Interface edits in a minibinder against a phasin domain-containing protein

The target is a phasin domain-containing protein from Hyphomicrobiales.

Target sequence: MSKKLKIVQTPATEMPAEVTQFAQNSVDQAQAAFDKASDLAHSNMQYVDAVAGAFKARAADIQLKAMEIAQTNMNSAFTYMRMAFAVKDPSEFLTLNQEFTRDQLAAYSRQASELTELSLRLAQETVKPAQESMLKSFGDLGKALAA

Starting binder sequence: DLLDDFADELKKNPDNADEIFIKFAKKLQEDLQDELDEIEKEFNKLVKEAKKKGDTDEVSKNNQSYQFRVQFLFFSYLLKLLSLIYLYWSFRSS

Backbone model:
């Protein structure tokens, strides 16, 4: 009864497998290049973390967290692109977009909390080195006066 | 400009839409790699000089600039690829 209308319109909006496979391969190659570029930046911040004093090492930790956040968001974008290319049904595309939006809002909230926590730790670390530097200066002055 | 050329080529050769998409997606990949190579070359030079001096502030600053440029470049690539797919899909659906 209702079947006679559905045979008129086949899935004209579906993308050919050759195109979707190439697009997914292109995203995979771009993700690999992005990961390699991110590893280079990560290595250089590990150098800073290893060579710098305690305060700059704390600042480097914030930059490392920001790098990880950026990488997580880009990986989510790559994943979304792959899933979007695989969708065959308009209702699945709507569901995908709703889930992606929800997941990204949750991730953004978590990422903001993590950066806030690290920023507070850096602020706390600033007071301690200033106190230690003052005590060392008074100690050095005392030694000079005794000589 | 890339998107305009893509749309024009689809109109000229409607029966070759799949090949045209692949051609333009390949060009987009090549442009991405060329720009990435330029950014890495500049970054590696600046960081090498900073490391010779032991200047960790300069390493951090150059690293931050590099990260931003790479992230912007790849995000820009994804937007362009999405636009190519959208135009292709829109063309095939009409």
């Amino acid at each position: 009864m209702s079947k006679k209308l559905k045979i008129v319109q086949t899935p004209a909006t579906e993308m050919p497998a050759e195109v979707t496979q190439f697009a997914q391969n292109s995203v995979d190659q771009a993700q690999a290049a992005f990961d390699k570029a991110s590893d280079l930046a990560h290595s250089n911040m590990q150098y800073v973390d290893a060579v710098a004093g305690a305060f700059k090492a704390r600042a480097a930790d914030i930059q490392l967290k920001a790098m990880e956040i950026a990488q997580t968001n880009m990986n989510s974008a790559f994943t979304y692109m792959r899933m979007a290319f695989a969708v065959k049904d308009p209702s699945e595309f709507l569901t995908l977009n709703q889930e992606f939006t929800r997941d990204q809002l949750a991730a953004y909230s978590r990422q903001a909390s993590e950066l806030t926590e690290l920023s507070l730790r850096l602020a706390q670390e600033t007071v301690k080195p200033a106190q230690e530097s003052m005590l060392k200066s008074f100690g050095d002055l005392g030694k000079a006066l005794a000589a | 400009d890339l998107l305009d050329d893509f749309a024009d080529e689809l109109k000229k050769n409607p029966d070759n839409a799949d090949e045209i998409f692949i051609k333009f997606a390949k060009k987009l990949q090549e442009d991405l790699q060329d720009e990435l190579d330029e950014i890495e070359k500049e970054f590696n030079k600046l960081v090498k000089e900073a490391k010779k001096k032991g200047d960790t502030d300069e390493v951090s600053k150059n690293n931050q600039s590099y990260q931003f440029r790479v992230q912007f470049l790849f995000f820009s690539y994804l937007l362009k690829l999405l636009s190519l797919i959208y135009l292709y899909w829109s063309f095939r659906s009409s």

All structures and binding changes are computational predictions, not measurements.

Mutant 1. F75V shrinks a residue on binder helix 3 that rests against target M74. Its predicted effect on binding is probably a wash. Valine still reaches M74, which suggests that this contact does not need an aromatic ring. The starting sequence remains the working design.

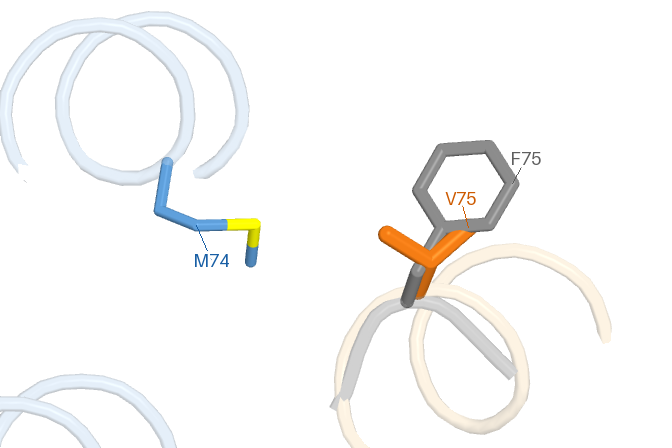
F75V beside target M74, with the old side chain gray, the new one orange and target residues blue. Only one of the repeated predictions is pictured each time, with dashes for its possible hydrogen bonds; the text goes by what most predictions agree on, which may be fewer bonds.

Mutant 2. F21I changes a helix 2 residue touching target V19, and F74Y adds a hydroxyl to a helix 3 ring lying against target A30, A33 and F34. Think of the pair as a large downgrade to predicted binding. Neither new side chain can be placed reliably, so contacts cannot explain the loss. Burying a hydroxyl among nonpolar residues may be costly, but either edit could be responsible. Both are dropped.

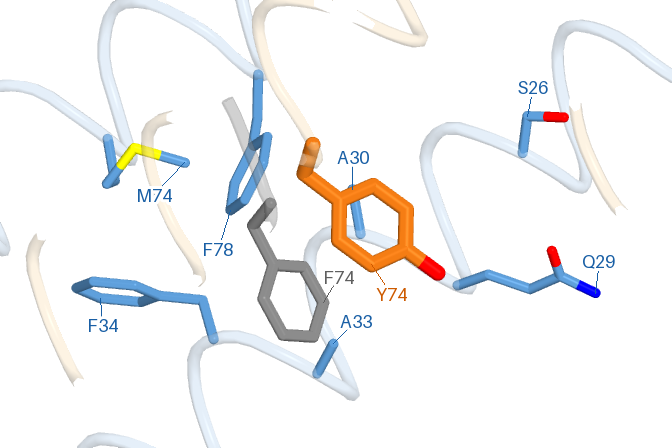
F74Y with target S26, Q29, A30, A33, F34, M74 and F78.

Mutant 3. V70L lengthens a helix 3 side chain that meets target F34 and A37. The predicted outcome is essentially no change in affinity. Leucine keeps only the A37 contact, and binder F43 loses touch with target N44. The extra carbon appears to buy no useful packing, and valine stays.

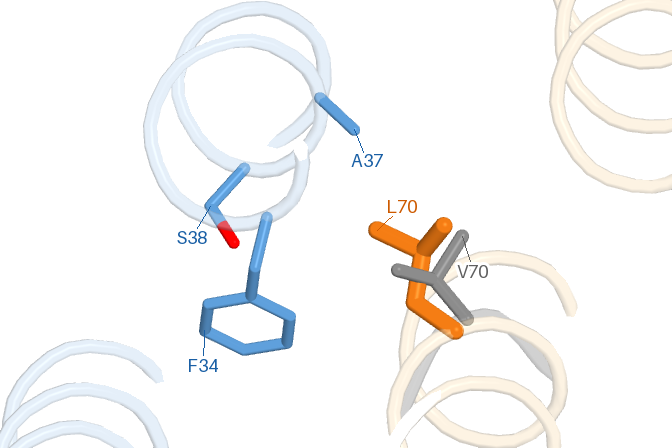
V70L with target F34, A37 and S38.

Mutant 4. Y77N replaces a helix 3 tyrosine that hydrogen-bonds to the backbone of target S26 and leans on target A30. The model indicates a probable impairment of binding. Asparagine has no stable contact with the target, likely because it is too short to span the gap. New contacts from binder L82 and W89 do not appear to compensate, and tyrosine is retained.

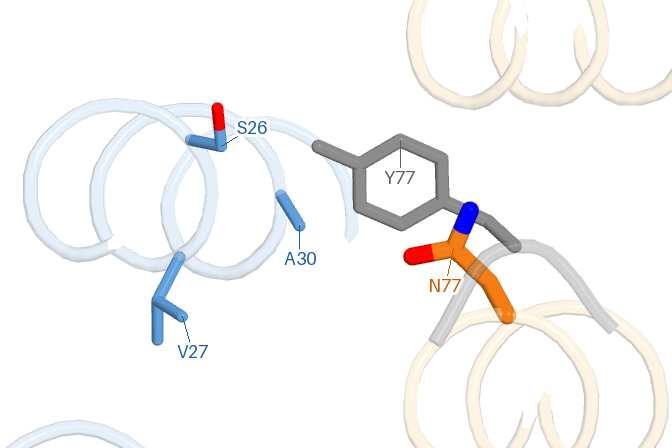
Y77N with target S26, V27 and A30.

Mutant 5. I85M alters a residue late in helix 3 that touches target M15 and F85. This edit amounts to an upgrade in predicted binding. Methionine keeps both partners and adds target A84 and F93, while binder F21 and F74 pick up target F85 and F78, respectively. A longer, flexible, unbranched chain probably fits this hydrophobic patch more fully. I85M enters the working design.

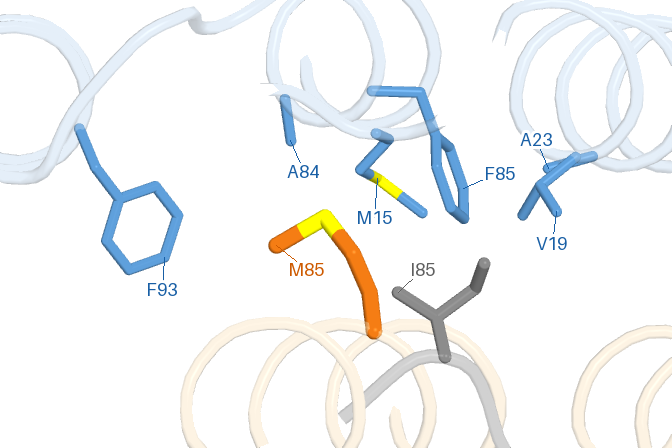
I85M with target M15, V19, A23, A84, F85 and F93.

Mutant 6. N63W and R92Q both fall on helix 3. Binder N63 touches target A41 and M45 and hydrogen-bonds to the A41 backbone, while binder R92 lies against target P16. The predicted outcome is a large loss of affinity. Tryptophan preserves the old contacts and adds target Q63 and M67, whereas glutamine finds no lasting partner. These contacts do not readily explain so large a loss, and neither edit is isolated. Both are discarded.

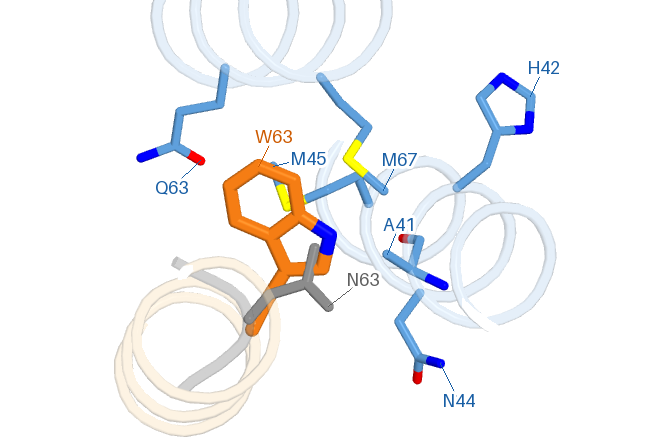
N63W with target A41, H42, N44, M45, Q63 and M67.

Mutant 7. S60L enlarges a helix 3 serine that only grazes target M45, V48 and Q63. On the same helix, Y66F replaces a tyrosine that touches target A37 and A41 and hydrogen-bonds to the A37 backbone. Together they give a probable improvement in modelled binding. Leucine settles against target M45, V48 and A60, with a backbone hydrogen bond to target Q63. Phenylalanine keeps both alanine contacts without the old bond, and binder N63 gains a hydrogen bond to target Q63. Fuller nonpolar packing is a plausible cause, though neither edit is tested alone. Both are carried forward.

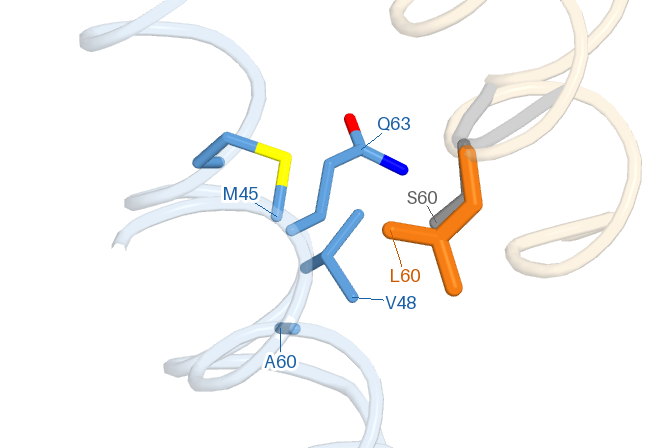
S60L with target M45, V48, A60 and Q63.

Mutant 8. Q64N and L78P change helix 3, where binder Q64 brushes target Q63 and binder L78 sits against target A77, F78 and M81. Consider the pair a severe downgrade to expected binding. Asparagine gains a hydrogen bond to target Q63, but proline retains only M81. Proline lacks the backbone amide hydrogen that a helix relies on, making it the likelier, though unproven, cause. Neither edit is kept.

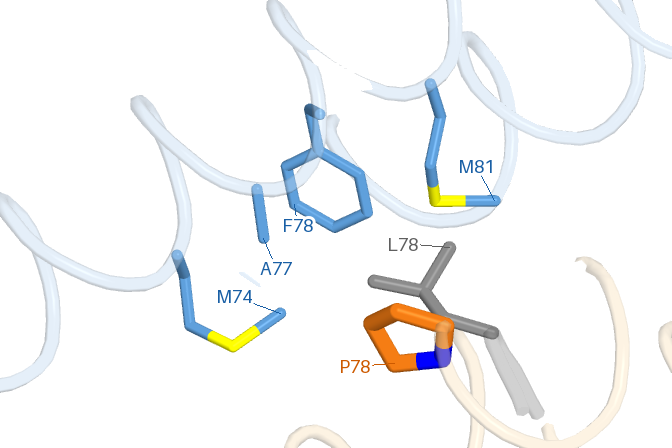
L78P with target M74, A77, F78 and M81.

Mutant 9. F21L removes a helix 2 ring that now contacts target V19, A23 and F85. N63Q lengthens the helix 3 amide that touches target M45 and hydrogen-bonds to target Q63 and the A41 backbone. The prediction is a large loss of affinity. Leucine only skims target M15 and V19, and the new glutamine trades both bonds for one to target N44. Lost packing and altered bonding may each contribute. The working design is unchanged.

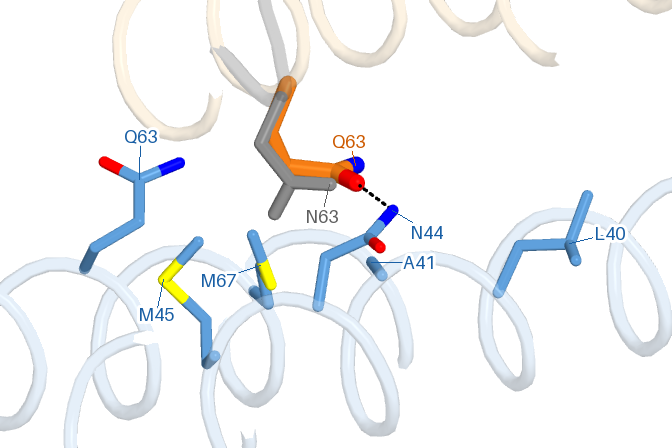
Binder N63Q with target L40, A41, N44, M45, Q63 and M67.

Mutant 10. F66Q puts a polar side chain in place of the helix 3 ring touching target A37 and A41. For computed binding, it is a probable wash. Glutamine makes no persistent target contact, while binder L60, Q64 and Q71 gain interactions. Either these offset the loss or the ring contributes little. Phenylalanine stays.

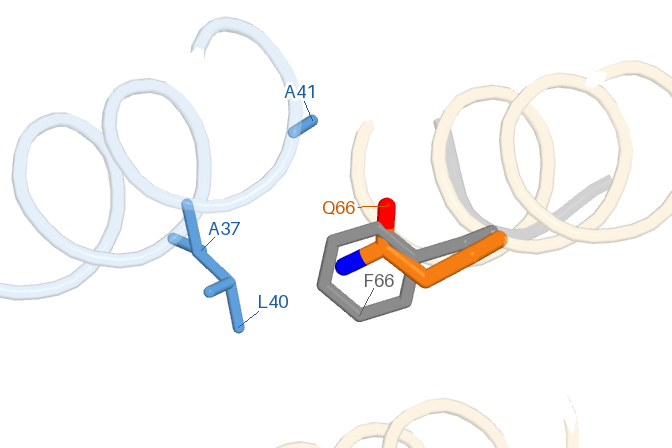
F66Q with target A37, L40 and A41.

Mutant 11. L60F enlarges the helix 3 leucine that meets target M45, V48, A60 and Q63, and F75Y modifies a ring on that helix now in marginal contact with target M74. Think of these as neutral edits for predicted binding. Phenylalanine covers the same patch plus target A59, without the backbone hydrogen bond to Q63, and tyrosine rests on M74. Both sites seem to tolerate extra bulk, but neither edit is adopted.

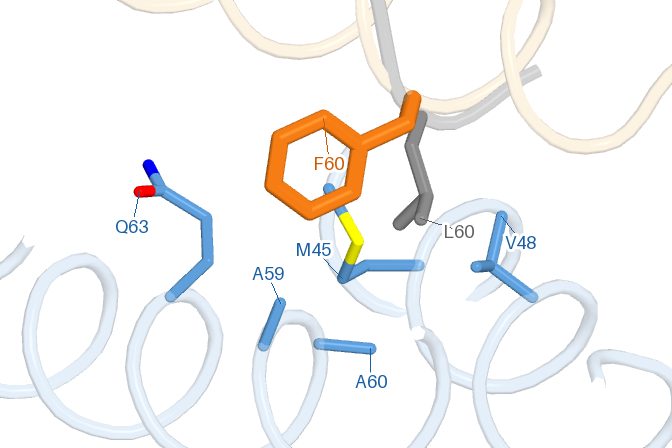
L60F with target M45, V48, A59, A60 and Q63.

Mutant 12. I22D and F43K put charges on helix 2, where binder I22 touches target E18 and F22 and binder F43 touches target L40. The predicted outcome is a steep fall in affinity. Aspartate keeps only F22, lysine has no stable partner, and the hydrogen bond between binder Q29 and target Q29 disappears. Lost hydrophobic cover, perhaps with repulsion between the aspartate and target E18, could account for the result. Both edits are dropped.

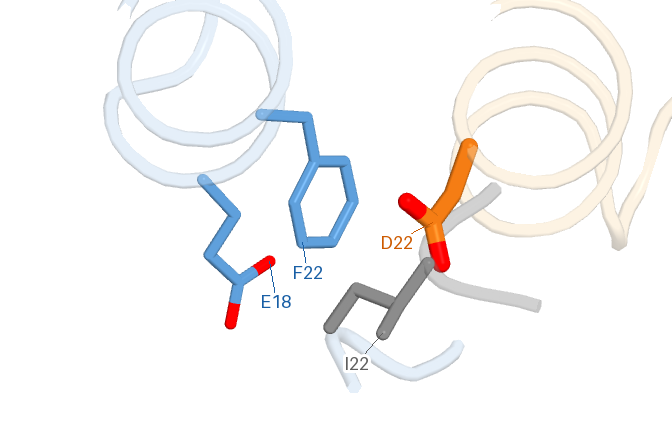
I22D with target E18 and F22.

Mutant 13. On helix 3, N63D replaces the amide bonded to target Q63 and the target A41 backbone, and Q64L replaces its neighbor, which lightly touches target Q63. The model points to a probable impairment of binding. Leucine lies against target Q63, while aspartate stays beside target A41 and M45 but loses both hydrogen bonds. Its side chain cannot donate such bonds as asparagine does, which may explain the loss, although the edits are not separated. Neither is retained.

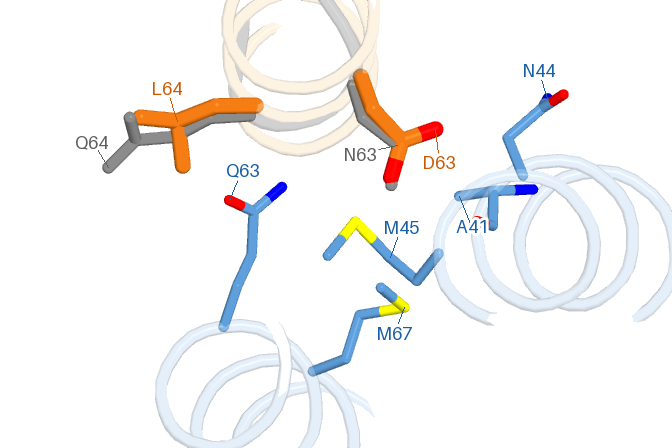
N63D and Q64L with target A41, N44, M45, Q63 and M67.

Mutant 14. A25D changes a helix 2 alanine against target F22, and Q67F changes a helix 3 glutamine against target A41 and M67. The pair counts as an upgrade to predicted binding. Aspartate keeps F22 and hydrogen-bonds to target S26, which also gains a bond from binder Q29. Phenylalanine reaches target F34, S38, M67, A70 and Q71. The polar links and the ring bridging two helical stretches may both help, in unknown proportions. Both edits join the working design.

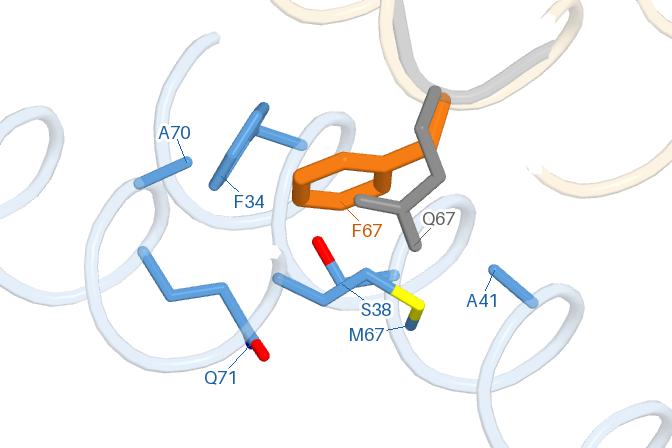
Q67F with target F34, S38, A41, M67, A70 and Q71.

Mutant 15. L36E and N44A alter helix 2, where binder L36 scarcely reaches target A33 and A37 and binder N44 grazes target L40. Predicted affinity is about unchanged. Glutamate only brushes A37 and alanine has no consistent contact, suggesting that both positions are peripheral. Neither edit is carried forward.

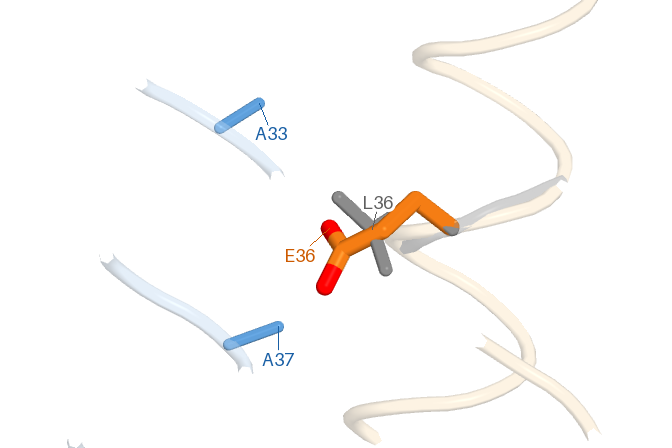
L36E with target A33 and A37.

The best design is mutant 14, which carries A25D, S60L, Y66F, Q67F and I85M. Its interface is modelled with confidence, and its predicted binding is far better than that of the starting design.

Final binder sequence: DLLDDFADELKKNPDNADEIFIKFDKKLQEDLQDELDEIEKEFNKLVKEAKKKGDTDEVLKNNQSFFFRVQFLFFSYLLKLLSLMYLYWSFRSS

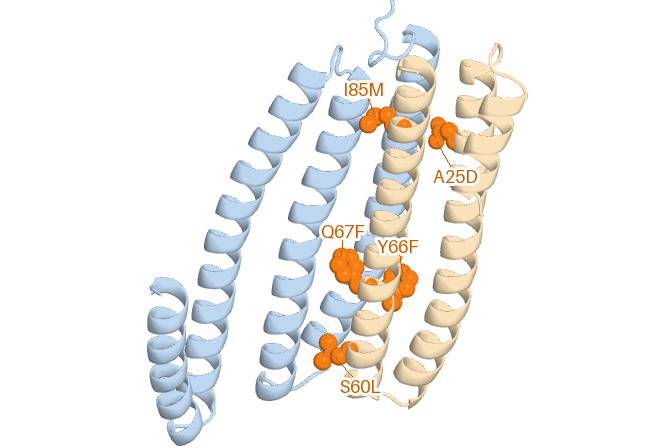
The final complex, with the target pale blue, the binder pale orange and side chains that differ from the start as orange spheres.

The predictions favor a long, mostly hydrophobic face on binder helix 3, supported by helix 2. The clearest single gain is a flexible methionine at binder position 85, beside target F85 and F93. Paired edits support leucine or phenylalanine at binder position 60, phenylalanine at 67, and a hydrogen-bond acceptor such as aspartate at 25, facing target S26. Binder position 77 favors the long reach of tyrosine over asparagine.

The predictions also favor keeping the binder's nonpolar F21, I22, F43, F74 and L78 and its compact amide N63, although the evidence for each comes only from double mutants. Binder positions 36, 44, 66, 70 and 75 tolerate the substitutions tried. The changes to avoid, as modelled, are proline within helix 3, charges in place of the hydrophobic residues at 22 and 43, and larger or acidic replacements for N63, even when they add contacts.